User: The target is a phasin domain-containing protein from Xanthomonadales.

Target sequence: MFEQYSNPFASMTQNFAATTLKANNLAFQNFERVMGLQLKTFQDTLNATVAFMGEAAEVRDMDGAKAIWPKGVALVKESTETLYSTGQEVLGSTLKTSEAIGQIYKSQFEDAGHSVVKTASKAAKAK

Starting minibinder: SDDDDDDDGFFRFLFFLLRFFKRVHDFLKNNPGMSRRDLAELAYEGNQILSIGAAGNPDEADRLLDQLLRRFAR

In silico complex, binder last:
């Protein structure tokens, strides 16, 4: 019966499990945000590229050729900038999530260390 | 960039971009029943492949796109 005492290790195990669940939720939220960013970038770039192809297919004279050239340049620049911007946003979101997860575990370890110091401090005071 | 010294890379990326999205567009037209989850996965991997092409590896990106689209065709 007394072998089932709640001890510091049992409490730390339960707290670790709860912290891991919080960390998993943060990771899943980041995953969903990242997938949304990737889907939007891909759809926007697809639509822009298809629109350019449709315009390019309608070129029939020199005036059309002159008009399509800047649009090709813009397509390349905007697509490259969007890919880069999305990559930076994904990285930033992932780093923020990693920092939040790290803080949750750091707080758990600090709480555990504080309990040990408190116990040692009471023992020292008894003297 | 404004530098004309990169014209070879510009045209290679433009051509790659057109070819890439023509293949994706034709694939989506032929596979209209893809789930939202599958579309999001396609977009995620597609953007990674686009980045490989943008980094100057369009032949590798082209091969990877072929492999990607085959996975969703079945």
């Amino acid at each position: 019966m007394f072998e089932q005492y709640s001890n510091p290790f049992a409490s730390m195990t339960q707290n670790f499990a709860a912290t891991t669940l919080k960390a998993n939720n943060l990771a899943f939220q980041n995953f969903e945000r990242v997938m949304g960013l990737q889907l939007k970038t891909f759809q926007d770039t697809l639509n822009a590229t298809v629109a350019f192809m449709g315009e390019a297919a309608e070129v029939r004279d020199m005036d059309g050729a002159k008009a399509i050239w800047p649009k090709g340049v813009a397509l390349v620049k905007e697509s490259t900038e969007t890919l880069y911007s999305t990559g930076q946003e994904v990285l930033g979101s992932t780093l923020k999530t990693s920092e939040a997860i790290g803080q949750i575990y750091k707080s758990q370890f600090e709480d555990a260390g504080h309990s040990v110091v408190k116990t040692a401090s009471k023992a020292a005071k008894a003297k | 960039s404004d530098d004309d010294d990169d014209d070879d890379g510009f045209f290679r990326f433009l051509f790659f971009l057109l070819r890439f999205f023509k293949r994706v567009h034709d694939f989506l037209k032929n596979n209209p029943g893809m789930s939202r989850r599958d579309l999001a996965e396609l977009a995620y991997e597609g953007n990674q492949i686009l980045s490989i092409g943008a980094a100057g590896n369009p032949d590798e990106a082209d091969r990877l796109l072929d492999q990607l689209l085959r996975r969703f065709a079945r």

Advisor: All structures and effects discussed here are computed, and none rests on a binding measurement.

User: Is the interaction with the target likely to be reinforced by F10→A in the binder?

Advisor: No, likely left as is, so the starting design remains the incumbent. F10, on the binder's first helix, lies against target W69, V73 and V76, whereas alanine only grazes V76. Binder L14 picks up target G72, and binder Y44 loses target M35. The ring appears dispensable despite its hydrophobic contacts.

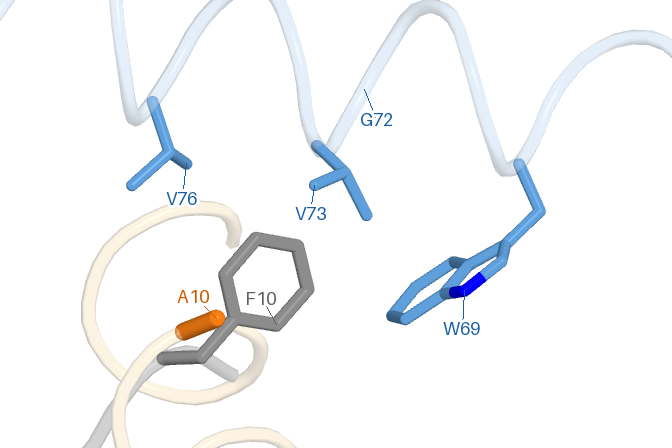
F10→A beside target W69, G72, V73 and V76, with the old side chain gray, the new one orange and target residues blue. Only one of the repeated predictions is pictured each time, with dashes for its possible hydrogen bonds; the text follows the consensus of the predictions, so the two can differ.

User: Is the variant with F10→R and F21→I an improvement or a regression over the incumbent?

Advisor: A large predicted regression. Arginine gives up nearly all of F10's contacts and brings a charge near a nonpolar patch. Further along the first helix, isoleucine keeps target L46 and T49 and adds M53, but loses the ring's contacts with F42 and T45. Either the charge or the branched isoleucine could be responsible.

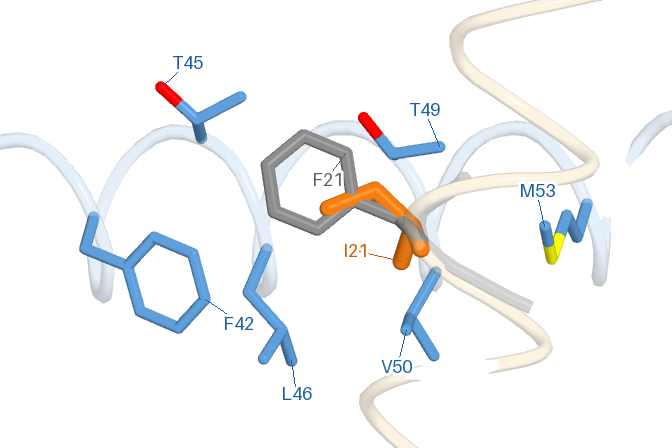
F21→I with target F42, T45, L46, T49, V50 and M53.

User: What consequence does F11→W have for binding?

Advisor: None; predicted binding is essentially unchanged. Both rings rest against target W69, and the larger one finds no new partner.

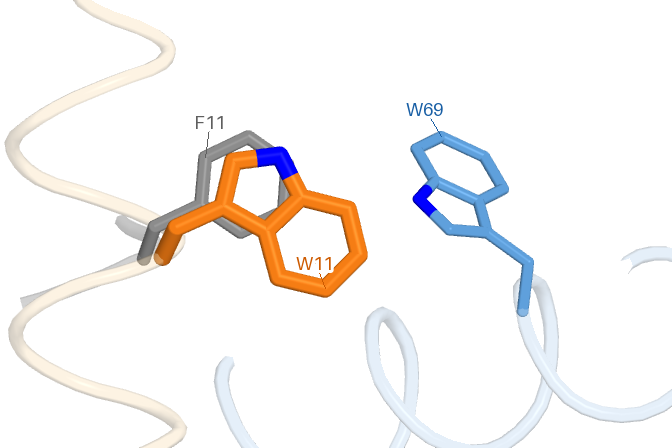
F11→W next to target W69.

User: Are F20→W and E41→V likely to reinforce the interaction?

Advisor: No, likely undermined, and severely. Binder position 20 still meets target F42, and position 41, on the second helix, still only brushes target M35. Binder L50 loses target F42, but these small changes do not explain so large a drop or single out either mutation.

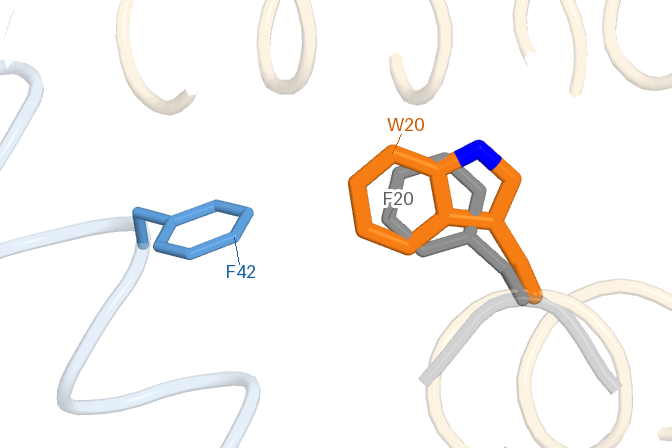
F20→W next to target F42.

User: Is L18→P with G46→F an improvement or a regression?

Advisor: A large predicted regression, with no reliable placement of the binder. L18 normally contacts target F52, and proline there would break a backbone hydrogen bond in the first helix. Binder G46 only skims target F42 and may lack room for a ring. Either could spoil the fit.

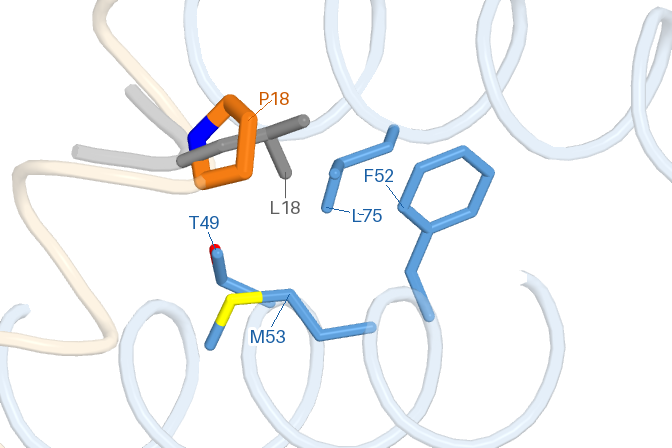
L18→P, laid onto the earlier design's pose, with target T49, F52, M53 and L75.

User: What does L28→F do to binding?

Advisor: Predicted binding stays about the same. Leucine, late in the first helix, hardly reaches target L46. Phenylalanine contacts both L46 and F42 of the target, and binder L42 also gains that F42. The extra hydrophobic contact brings no evident benefit.

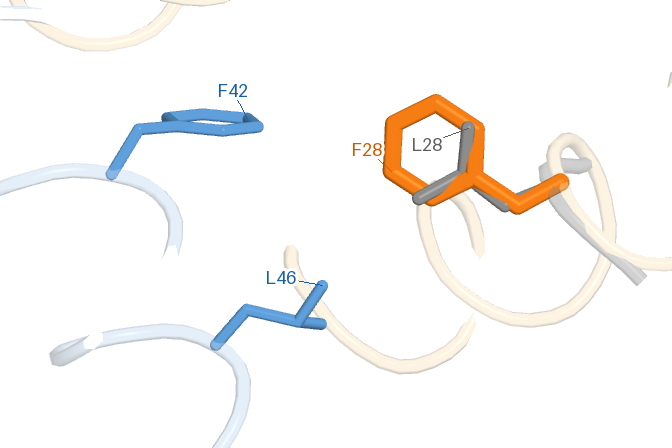
L28→F with target F42 and L46.

User: Is L28→F together with E41→P likely to reinforce the interaction?

Advisor: No, likely left as is. F28 makes the same new contacts, while binder L50 loses target F42. Proline, like glutamate, only brushes target M35. Since L28→F alone is also neutral, binder position 41 seems not to need its charge.

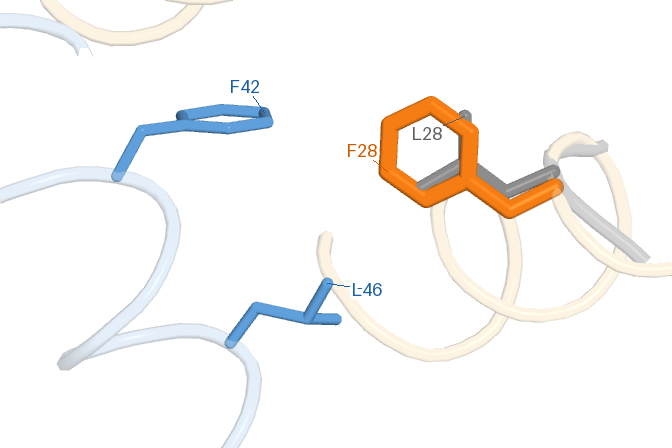
L28→F in the double mutant, with target F42 and L46.

User: Is the A43→L variant an improvement or a regression?

Advisor: A large predicted regression, and the binder has no dependable docking position. A43, on the second helix, nestles against target L39 and F42. Leucine matches their chemistry, so the likely problem is size: the space seems to fit little more than a methyl group.

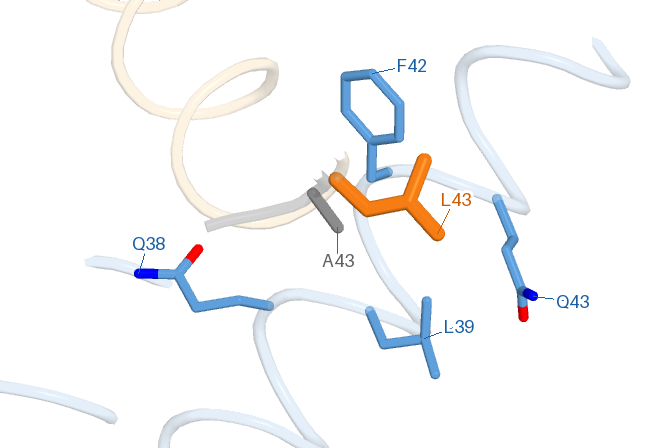
A43→L, laid onto the earlier design's pose, with target Q38, L39, F42 and Q43.

User: What consequence do V24→I and A43→E have for binding?

Advisor: Binding is predicted to become much weaker, and the arrangement is again uncertain. Binder V24 and A43 both sit against target F42, and both grow. Glutamate also puts a charge in a hydrophobic spot. This fits the idea that position 43 is cramped, though isoleucine may contribute.

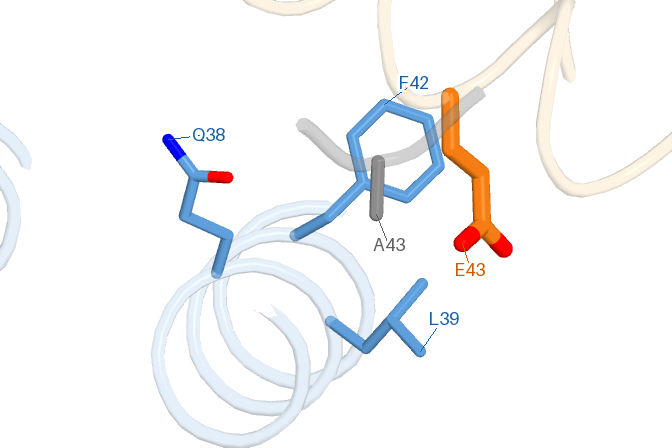
A43→E with target Q38, L39 and F42.

User: Is Y44→A likely to reinforce the interaction?

Advisor: Yes, likely reinforced, and this variant becomes the incumbent. Tyrosine on the second helix contacts target M35 and Q38, while alanine keeps only Q38. However, binder R36 and A40 both gain target L39. Removing the ring may let this end of the helix settle closer, and alanine also suits a helical backbone.

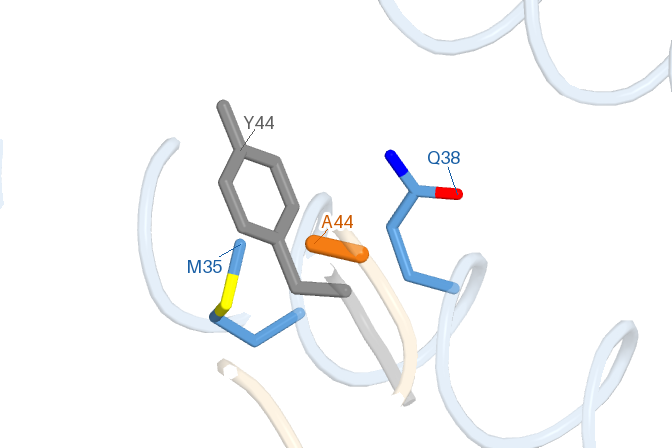
Y44→A with target M35 and Q38.

User: Is L18→F an improvement or a regression over this incumbent?

Advisor: A predicted regression. Phenylalanine keeps the leucine's contacts with target F52 and M53 and adds T49. Binder L14 gains target F52 and binder N47 gains target T41, but binder K22 and H25 lose target M53 and V50, respectively. The ring may nudge the next turns of the first helix away.

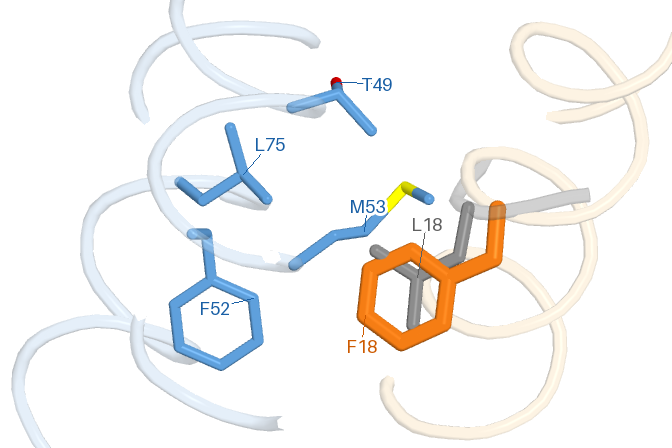
L18→F with target T49, F52, M53 and L75.

User: What consequence do R36→E and N47→F have for binding?

Advisor: Predicted binding becomes weaker. Binder N47 hydrogen-bonds to target Q38, including its backbone, and touches target F42 and L83. Phenylalanine lies against target Q38, T41, L83 and T86 but cannot form those bonds. Glutamate drops R36's contact with target L39, and binder A40, A44 and L50 also lose contacts. The missing hydrogen bonds are a plausible cause, but the mutations are not separated.

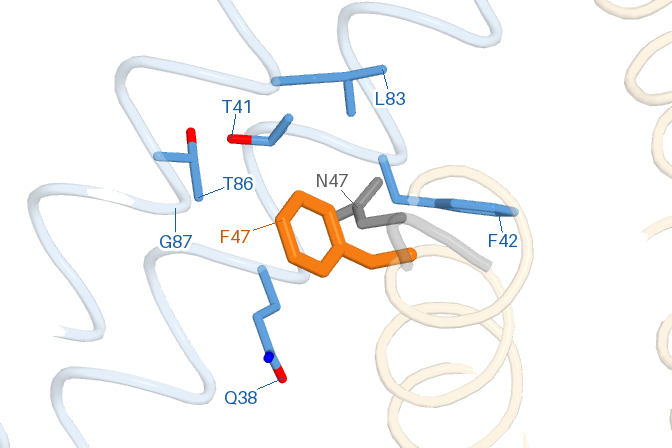
N47→F with target Q38, T41, F42, L83, T86 and G87.

User: Are F21→A and E41→A likely to reinforce the interaction?

Advisor: Yes, likely reinforced, and both join Y44→A in the new incumbent. F21 spans target F42, T45, L46 and T49, while alanine keeps only T49. Its neighbors make up ground: binder L17 gains target T49, and binder F20 and V24 gain target L46, although binder H25 and L50 lose contacts. A41 gives up the faint touch on target M35.

A small residue at 21 may let the first helix sit closer in a way isoleucine does not, but neither mutation appears alone, so the credit belongs to the pair.

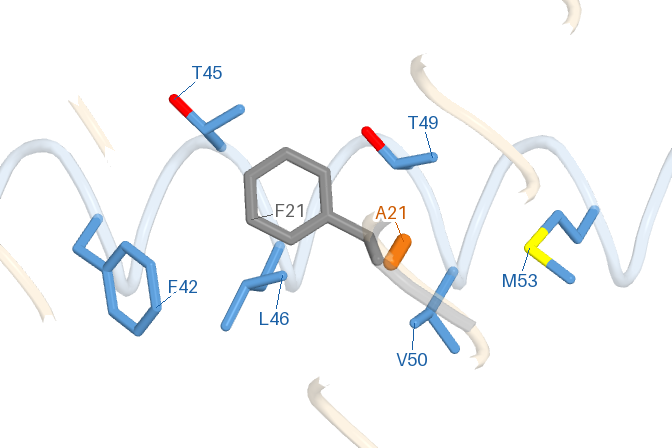
F21→A with target F42, T45, L46, T49, V50 and M53.

User: Is A40→T with A44→G an improvement or a regression?

Advisor: A predicted regression. Threonine keeps target M35 but loses L39, as does binder R36, and glycine scarcely reaches target Q38. The contacts that arrived with Y44→A thus disappear. Both replacements also favor a helix less than alanine does, so either may loosen this stretch.

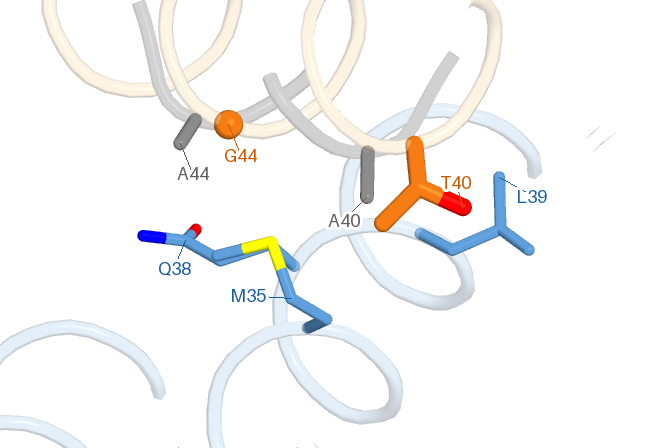
A40→T and A44→G with target M35, Q38 and L39.

User: What does F10→A do to binding in the present incumbent?

Advisor: Predicted binding is again about unchanged. The ring's contacts with target W69, G72, V73 and V76 shrink to a faint one with V76. Binder L14 gains target G72 and binder A54 gains target T80, perhaps compensating, while binder L42 loses target F42. The incumbent keeps F10.

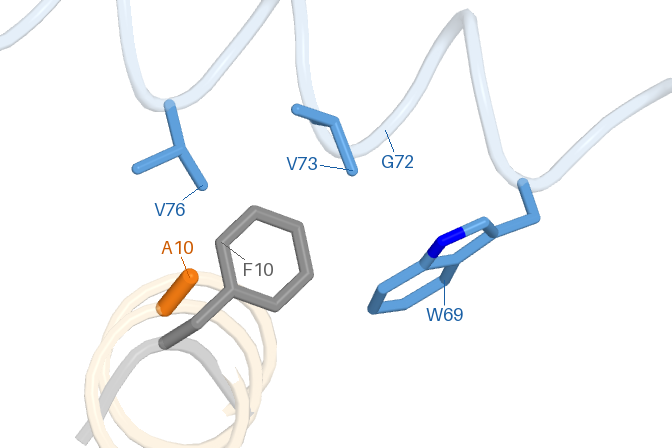
F10→A with target W69, G72, V73 and V76.

User: Are D7→E and L50→M likely to reinforce the interaction?

Advisor: No, likely left as is. Binder position 7 stays clear of the target with either acid. Methionine, similarly hydrophobic but more flexible, keeps L50's contacts with target T45 and L83 and adds F42. Binder F10, R36 and L42 each lose a partner, which may offset that gain.

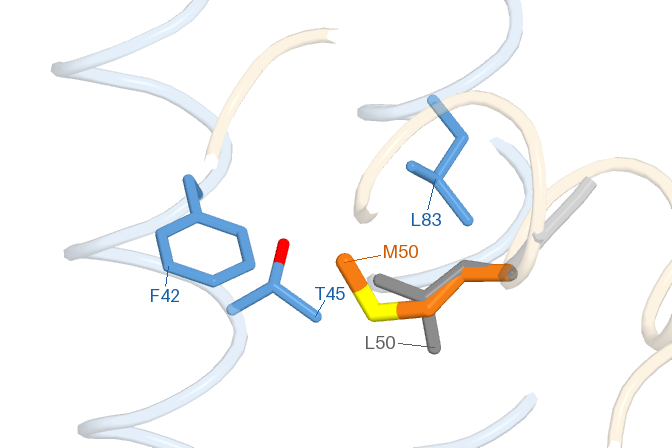
L50→M with target F42, T45 and L83.

User: Is S51→M an improvement or a regression?

Advisor: Neither; it is predicted to perform on par. Serine, on the second helix, hardly reaches target L83. Methionine makes a fuller hydrophobic contact there, while binder F10 loses target G72. The incumbent stays.

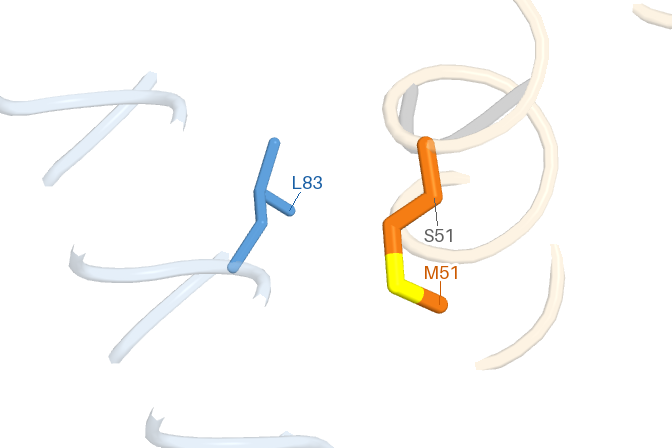
S51→M next to target L83.

User: Which design is best overall?

Advisor: The one carrying Y44→A, F21→A and E41→A, which has a confidently modelled interface and is predicted to bind better than the start.

Final sequence: SDDDDDDDGFFRFLFFLLRFAKRVHDFLKNNPGMSRRDLAALAAEGNQILSIGAAGNPDEADRLLDQLLRRFAR

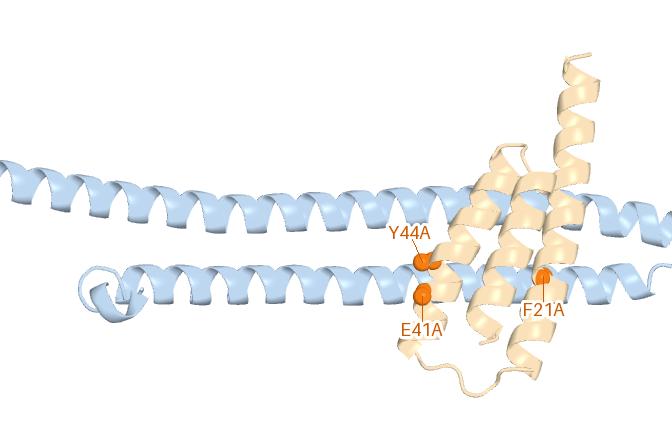
The whole final complex, with the target pale blue, the binder pale orange and side chains that differ from the start as orange spheres.

User: What does this target want from a binder?

Advisor: The predictions favor two helices fitted closely against a largely hydrophobic, helical surface. On the binder's first helix, F20 and V24 cover target F42 and L46, L17 meets target T49 and L75, and L18 meets target F52 and M53, where leucine is preferred to phenylalanine. Hydrophobic residues at binder positions 10, 11, 13 and 14 cover the patch around target W69 and V76, though the ring at 10 is optional.

On the second helix, the predictions favor alanine at 40, 43 and 44, facing target M35, Q38, L39 and F42. They also support keeping R36 beside target L39, N47 for its hydrogen bonds to target Q38, and leucine or methionine at 50 against target T45 and L83. Alanines at binder positions 21 and 41 are favored as a pair.

They argue most clearly against bulk at binder position 43, and, from combined mutations only, against proline at 18, a ring at 46 or 47, and glycine at 44. Larger side chains at 11, 28 and 51 earn nothing. The expected gains come from trimming side chains, apparently letting their neighbors reach the target.